# Nanobody design against a bacterial Ner DNA-binding domain

The target was a bacterial protein containing a Ner winged helix-turn-helix DNA-binding domain; the sequence used may cover just one domain.

Target sequence: MATLQPPKKDAERRAWIKYQLELRGYNFASIARELGVDRSAPKSVFSKHYPKMERAIAERLGLTAEELWPERYPTGEQITRKRRSRQ

Starting nanobody (VHH): QVQLQQSGGGLVQAGGSLRLSCAASGRTEILLVLGWFRQAPGKEREFVGGINLLVGRTTYADSVRGRFTISRDDAKATVYLQMNSLKPEDTAVYYCATSKRWNGEWRPEDFDIWGQGTQVTVSS

Predicted structure:
């Protein structure tokens, strides 16, 4: 049972998630159907923060969305430091 | 297919320790979770503790928290249950069970692959 932590880099993580889902008989089309969204919608999770899809994918792997995409769920300190760049 | 072979167990005095082993063989890469369950005579199987095999996160029943620890040796495809501070109430047949799916709870009916069971007897 040699398992690795989810990769942190986007492309490697996408491939790892796809592989783990496929090993267990899941696919993105079925997840989209369960969420009531378009069949193409799951692809967006790999390019932007999409909490509902993140949770749906993570649940099929017995994980939390934060475990798969920790950079998308910052600490409260990071959240309260919203960028203000207007002059 | 996946098979589970258990080892360990036996007779020990209250306060003692035992380590159970659950060795997996076959297509183990498809496995997602592994749980330890126990069954005393005349009672239903109850959850003891479990592990998510992708990240190693463990969960324990309240009755064993702080006394039992799950660990693994990935090279041997083996999960262990270290049982410390054993009580007579821990006397039961212990089973490991695994699944490629996670349904949100550690319920025996959600697991399709089971070890053969090992007796643990704790004398007072």
């Amino acid at each position: 049972m040699a398992t690795l932590q989810p990769p942190k880099k986007d492309a490697e993580r996408r491939a790892w998630i796809k592989y783990q889902l496929e090993l267990r008989g899941y696919n993105f089309a079925s997840i989209a159907r369960e969420l009531g969204v378009d069949r193409s919608a799951p692809k967006s999770v790999f390019s932007k923060h999409y909490p509902k899809m993140e949770r749906a994918i993570a649940e099929r792997l017995g994980l939390t969305a934060e475990e798969l995409w920790p950079e998308r769920y910052p600490t409260g300190e990071q959240i309260t430091r919203k960028r203000r760049s207007r002059q | 297919q996946v098979q589970l072979q258990q080892s360990g167990g036996g007779l020990v005095q209250a306060g003692g320790s035992l380590r159970l082993s659950c060795a997996a063989s076959g297509r183990t890469e498809i496995l997602l979770v592994l749980g330890w369950f126990r069954q005393a005579p005349g009672k239903e199987r109850e959850f003891v503790g479990g592990i998510n095999l992708l990240v190693g996160r463990t969960t324990y029943a309240d009755s064993v928290r702080g006394r039992f620890t799950i660990s693994r040796d990935d090279a041997k495809a083996t999960v262990y249950l270290q049982m410390n501070s054993l009580k007579p109430e821990d006397t039961a047949v212990y089973y490991c069970a695994t699944s490629k799916r996670w349904n949100g709870e550690w319920r025996p009916e959600d697991f399709d692959i089971w070890g053969q069971g090992t007796q643990v007897t704790v004398s007072s």

The site on the target combined the N-terminal tail, a helical stretch from Trp16 to Arg24, the following loop at Gly25 and Tyr26, and residues between Glu59 and Glu67. The starting nanobody met it with all three CDR loops and a little framework. Numbering runs sequentially along each chain and follows no antibody scheme.

Every structure and outcome here came from a computational prediction of the interface, and none from an experiment. All swaps were made in the nanobody, and each round began from the best design so far and was compared with it.

Round 1. Changing leucine 32 to threonine in CDR1 and valine 55 to isoleucine in CDR2 gave a better predicted binder. Thr32 kept the packing on the target's Leu61 and hydrogen-bonded to its Arg24, which leucine had only leaned against. The longer Ile55 still touched the target's Pro6 and Leu63, reached Glu67 and added a backbone hydrogen bond to Gln5. Either swap could have helped, and both were carried forward.

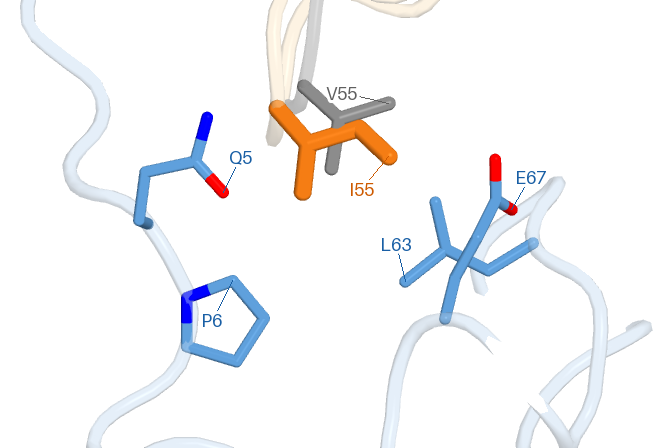
Valine 55 to isoleucine, with the old side chain in gray, the new one in orange and the target's Gln5, Pro6, Leu63 and Glu67 in blue. These views use one predicted model apiece and draw its polar contacts as dashes; a bond that most other predictions lack is treated as absent in the text.

Round 2. With isoleucine 55 to valine and, in CDR3, tryptophan 102 to histidine, the design underperformed in silico. Valine gave up the contacts with the target's Gln5 and Glu67. Tryptophan had rested on the target's Gly62, whereas the smaller histidine only grazed Gly62 and Glu59. Both swaps were discarded.

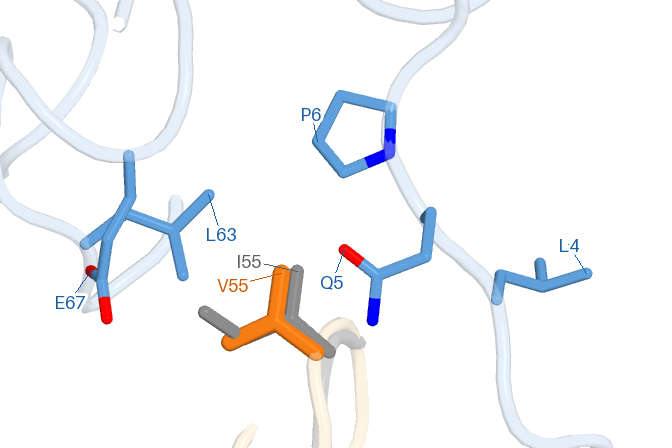
Isoleucine 55 to valine beside the target's Gln5, Pro6, Leu63 and Glu67.

Round 3. Glutamate 29 to threonine in CDR1, paired with isoleucine 55 to methionine, was expected to reduce affinity. Glu29 had packed on the target's Leu23 and made a backbone hydrogen bond to Arg24, but the shorter threonine hardly reached either. Met55 kept isoleucine's packing partners without the bond to the target's Gln5. Neither swap was kept.

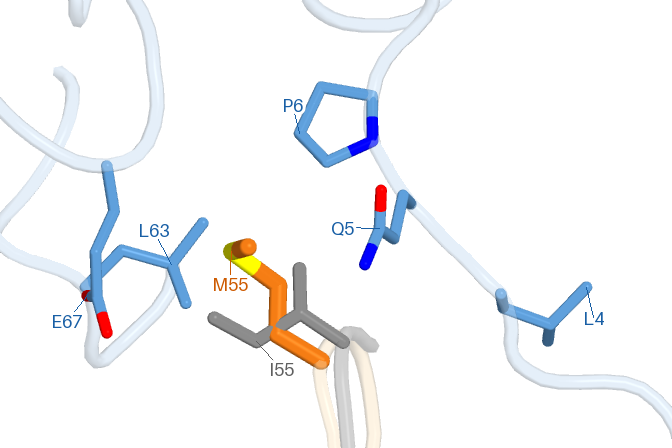
Isoleucine 55 to methionine near the target's Gln5, Pro6, Leu63 and Glu67.

Round 4. Lysine 100 to arginine, alone in CDR3, was predicted to stabilize the complex. Both side chains packed on the target's Arg24, but arginine also hydrogen-bonded to the backbone of Leu23. Backbone carbonyls at the end of a helix often lack partners, so the far-reaching guanidinium group probably found a free acceptor there. Arg100 joined the best design so far.

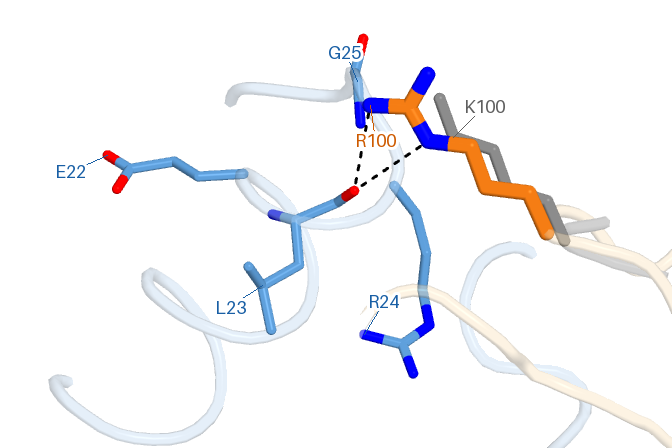
Lysine 100 to arginine alongside the target's Glu22, Leu23, Arg24 and Gly25.

Round 5. Asparagine 52 to phenylalanine in CDR2 and arginine 100 to isoleucine together left predicted affinity about unchanged. Phe52 packed on the target's Gly62 in place of asparagine's hydrogen bonds to the backbone of Leu61 and Gly62. Ile100 lost the bond to the target's Leu23 and scarcely touched Arg24, while the nanobody's Arg101 lost its bond to the target's Gly25. The new packing may have offset these losses, but the pair was not adopted.

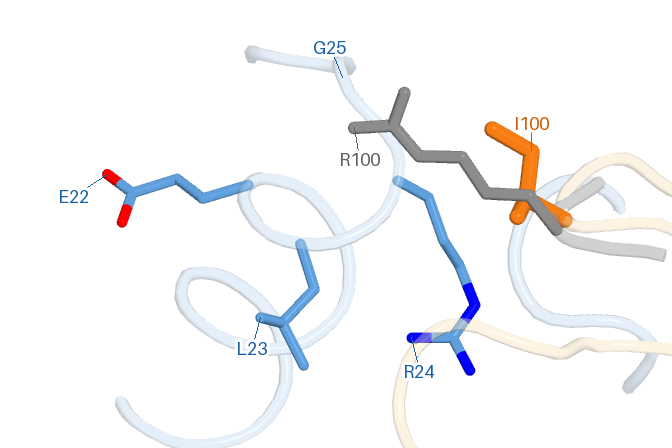
Arginine 100 to isoleucine near the target's Leu23, Arg24 and Gly25.

Round 6. Leucine 34 to phenylalanine in CDR1, with leucine 54 to threonine in CDR2, made a poorer predicted binder. Position 34 went from brushing the target's Met1 to no steady contact. Leu54 had nestled among the target's Trp16, Gln20, Arg24 and Leu61; threonine still packed on the first two but hydrogen-bonded to Arg24 and the Leu61 backbone. The pose shifted, and the nanobody's Glu29 and Leu31 lost their backbone bonds to the target's Arg24. The swaps were dropped.

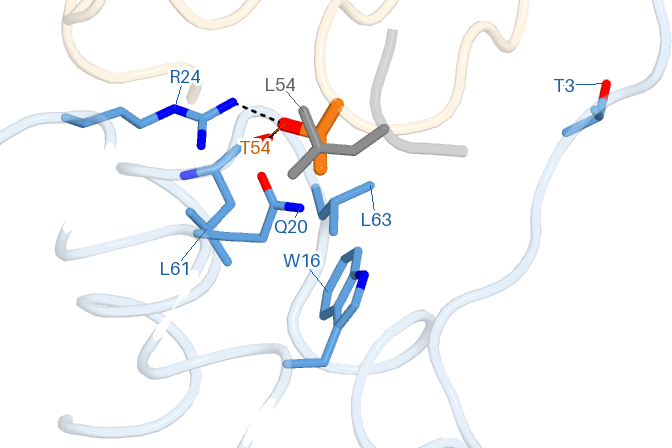
Leucine 54 to threonine among the target's Trp16, Gln20, Arg24 and Leu61.

Round 7. Arginine 100 to isoleucine and arginine 101 to lysine, neighbours in CDR3, were predicted to destabilize the complex greatly. Packing on the target's Arg24 and Tyr26 survived. However, the bond from position 100 to the target's Leu23 backbone disappeared, as did those from position 101 to the backbone of Arg24 and Gly25. Lysine preserved the charge without reproducing those bonds, and both arginines stayed.

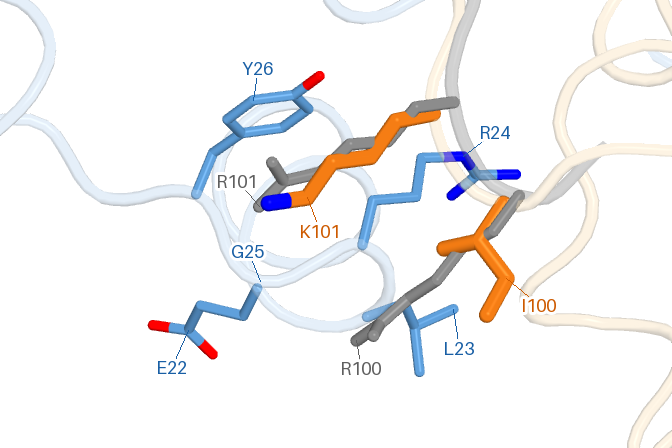
Arginine 100 to isoleucine and arginine 101 to lysine beside the target's Leu23, Arg24, Gly25 and Tyr26.

Round 8. The variant with arginine 100 to aspartate and arginine 101 to valine underperformed badly in silico and was set aside. It could not be placed reliably on the target, so its contacts were unknown. Neither side chain can donate hydrogen bonds as the arginines had, and aspartate would probably be unwelcome near the target's backbone carbonyls.

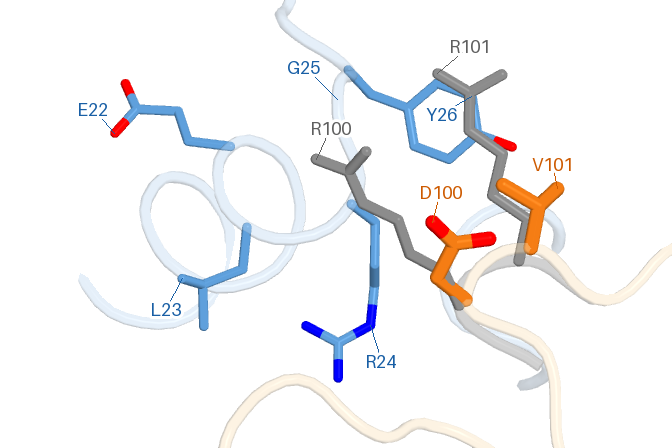
Arginine 100 to aspartate and arginine 101 to valine, laid onto the earlier pose beside the target's Glu22 through Tyr26.

Round 9. Affinity was expected to fall with isoleucine 30 to tyrosine in CDR1 and arginine 100 to glutamine. Tyr30 packed on the target's Leu23, which isoleucine had only skimmed, and Gln100 kept arginine's bond to Leu23 and packing on Arg24. The nanobody's Glu29 lost its backbone bond to the target's Arg24, but the contacts otherwise explained little. Neither swap went forward.

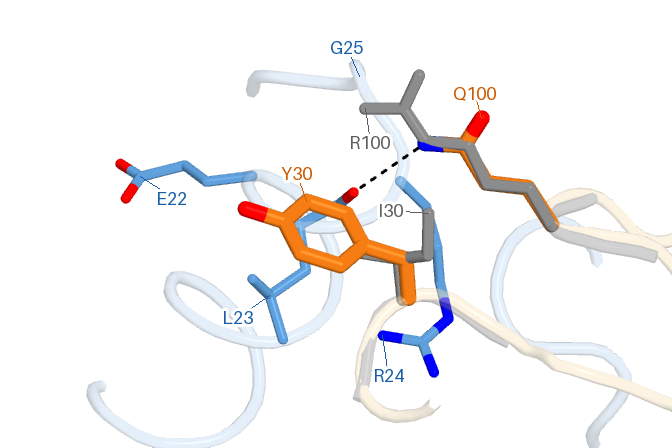
Isoleucine 30 to tyrosine and arginine 100 to glutamine near the target's Leu23 and Arg24.

Round 10. Arginine 100 to isoleucine on its own produced a much poorer predicted binder and was rejected. Isoleucine packed on the target's Arg24 but could not bond to Leu23, and the nanobody's Glu29 again lost its backbone bond. This swap could therefore account for round 7 without any harm from Lys101. It also suggested that Phe52 had compensated for it in round 5.

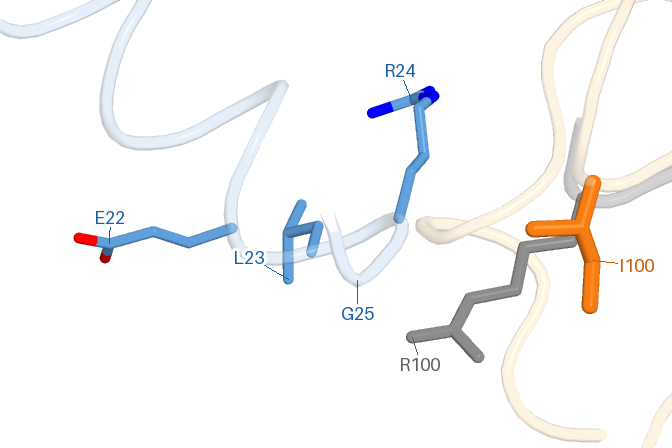
Arginine 100 to isoleucine beside the target's Glu22, Leu23, Arg24 and Gly25.

Round 11. Asparagine 52 to tyrosine plus arginine 101 to tryptophan was predicted to destabilize the complex. Tyr52 traded asparagine's hydrogen bonds for packing on the target's Gly62. Trp101 lay against the target's Gly25 and Tyr26 without arginine's bonds to the backbone, and the nanobody's Arg100 lost its bond to the target's Leu23. Since Phe52 had made the same trade as tyrosine, the CDR3 losses seemed the likelier cause. Both swaps were left behind.

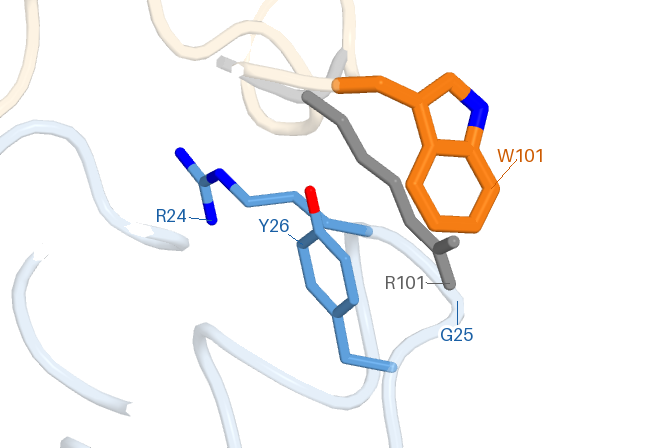
Arginine 101 to tryptophan by the target's Arg24, Gly25 and Tyr26, with the old binder laid onto the new pose.

Round 12. Isoleucine 55 to phenylalanine, combined with tryptophan 102 to tyrosine, was expected to reduce affinity sharply. Phe55 kept the packing on the target's Pro6, Leu63 and Glu67 but not the bond to Gln5, and Tyr102 covered Gly62 as tryptophan had. The nanobody's Leu54 came off the target's Gln20, and its Glu29 lost the bond to Arg24. These modest changes did not fully explain so large a drop. The pair was discarded.

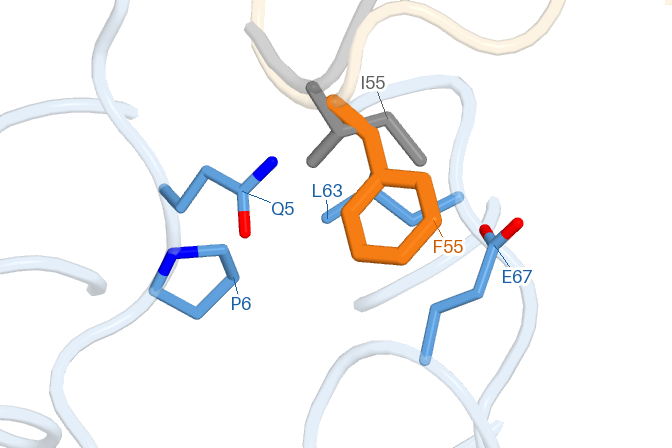
Isoleucine 55 to phenylalanine against the target's Gln5, Pro6, Leu63 and Glu67.

Round 13. Leucine 54 to valine and arginine 101 to isoleucine yielded a far poorer predicted binder. The shorter Val54 no longer reached the target's Arg24, and Ile101 left the target's Gly25 and Tyr26 for Glu59 and Arg60. As in round 6, CDR1 lost backbone bonds to the target's Arg24 and gained packing on Arg60 and Gly62. Both rounds had shortened position 54, hinting that leucine helped hold the nanobody in register. Neither swap was retained.

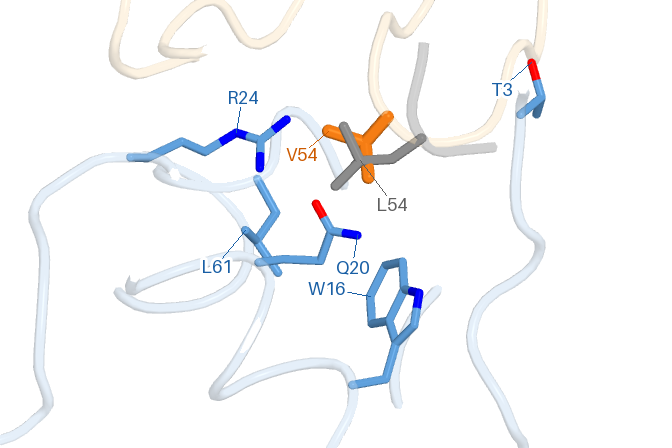
Leucine 54 to valine among the target's Trp16, Gln20, Arg24 and Leu61.

Round 14. Carrying arginine 100 to tyrosine and arginine 101 to valine, the design underperformed by a wide margin in silico and was dropped. No trustworthy pose emerged. As in round 8, both side chains that had bonded to the target's backbone from Leu23 to Gly25 were gone, which plausibly removed an anchor.

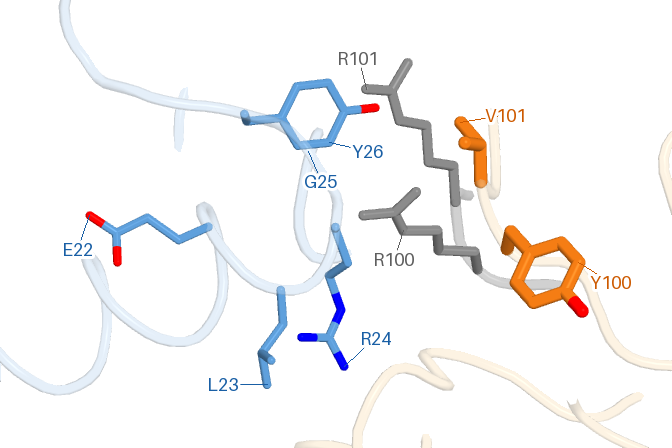
Arginine 100 to tyrosine and arginine 101 to valine, laid onto the earlier pose near the target's Glu22 through Tyr26.

Round 15. Isoleucine 55 to methionine with arginine 100 to glutamate was predicted to destabilize the complex severely, and was not kept. The placement was too uncertain to assign contacts. Met55 had been compatible with a defined pose in round 3, so suspicion fell on Glu100, which put a negative charge where arginine had donated a bond to the target's Leu23 backbone.

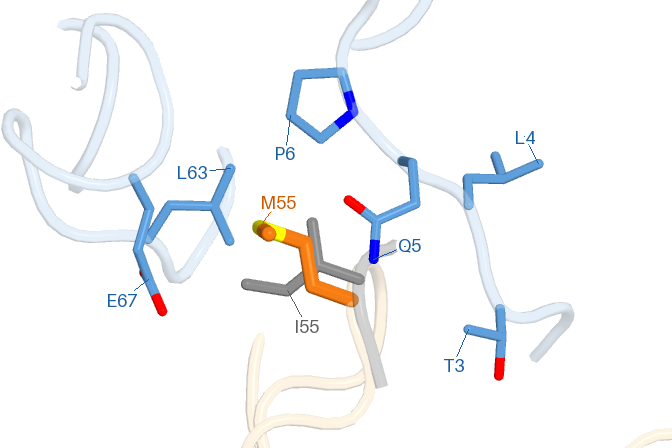
Isoleucine 55 to methionine near the target's Gln5, Pro6, Leu63 and Glu67.

Round 16. A large loss of affinity was expected from leucine 54 to asparagine and arginine 57 to methionine, both in CDR2. Again no dependable pose was found. Asparagine replaced the hydrophobic side chain that had sat against the target's Trp16 and Leu61. Methionine could supply neither Arg57's salt bridge to the target's Glu67 nor its bond to the Gly62 backbone. Either might have been responsible, and both were rejected.

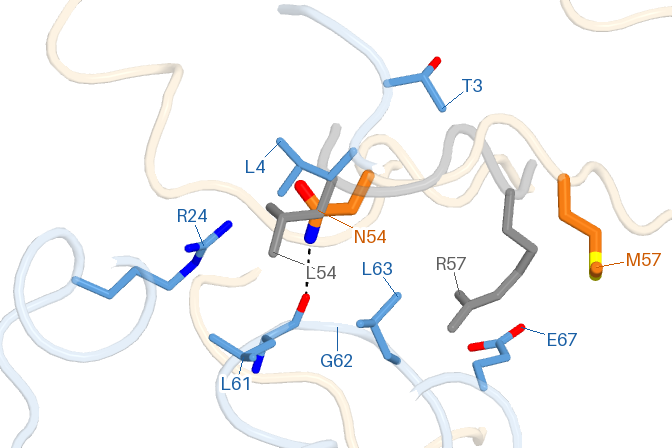
Leucine 54 to asparagine and arginine 57 to methionine near the target's Arg24, Leu61, Gly62 and Glu67.

Round 17. Leucine 54 to tyrosine, as a single swap, made a much poorer predicted binder with no credible pose. The ring was probably too bulky for the space among the target's Trp16, Gln20, Arg24 and Leu61. Together with the threonine, valine and asparagine variants, this pointed to a pocket closely matched to leucine, which stayed.

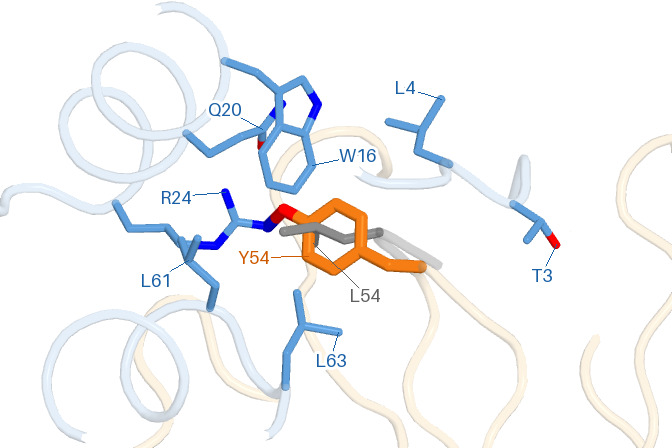
Leucine 54 to tyrosine among the target's Trp16, Gln20, Arg24 and Leu61.

Round 18. With asparagine 52 to phenylalanine and, in CDR3, glutamate 105 to arginine, the design outperformed the best design so far in silico. Phe52 again exchanged hydrogen bonds for packing on the target's Gly62, where the lack of a side chain lets a ring lie close. Position 105 had no steady contact before or after. The nanobody's Thr28 gained packing on the target's Met1, while its Trp102 left Gly62 and its Glu29 lost the bond to Arg24. Rounds 5 and 10 made Phe52 the likelier contributor, though an effect of Arg105 could not be excluded. Both swaps were kept.

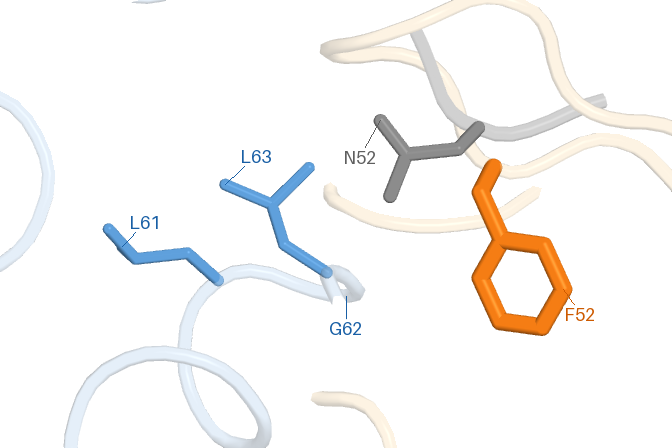
Asparagine 52 to phenylalanine beside the target's Leu61, Gly62 and Leu63.

The round 18 design was the best overall, differing from the start by Thr32, Phe52, Ile55, Arg100 and Arg105. It was a far better predicted binder than the starting nanobody, with a confidently modelled interface.

Final sequence: QVQLQQSGGGLVQAGGSLRLSCAASGRTEILTVLGWFRQAPGKEREFVGGIFLLIGRTTYADSVRGRFTISRDDAKATVYLQMNSLKPEDTAVYYCATSRRWNGRWRPEDFDIWGQGTQVTVSS

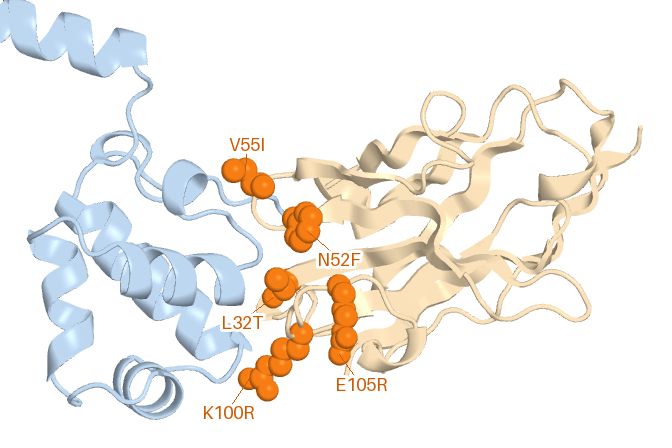
The final complex, with the target in pale blue, the nanobody in pale orange and the side chains that differ from the start as orange spheres.

## What this target wants from a binder

The predictions favored hydrogen-bond donors facing the target's backbone from Leu23 to Gly25, supplied by the nanobody's Arg100 and Arg101, the latter also packing on the target's Tyr26. They favored a snug leucine at nanobody position 54, between the target's Trp16, Gln20, Arg24 and Leu61. The evidence was most direct at positions 100 and 54, which were swapped alone.

Support for the rest came from paired swaps. The preferred nanobody residues were a small polar Thr32 bonding to the target's Arg24, an aromatic Phe52 over Gly62, an aliphatic Ile55 against Leu63 and Glu67, and a positive Arg57 pairing with Glu67.

The predictions argued against acidic or hydrophobic residues at position 100, replacing Arg101, and making position 54 smaller, polar or aromatic. Designs that shortened or enlarged Ile55 also fared worse, though always alongside another swap.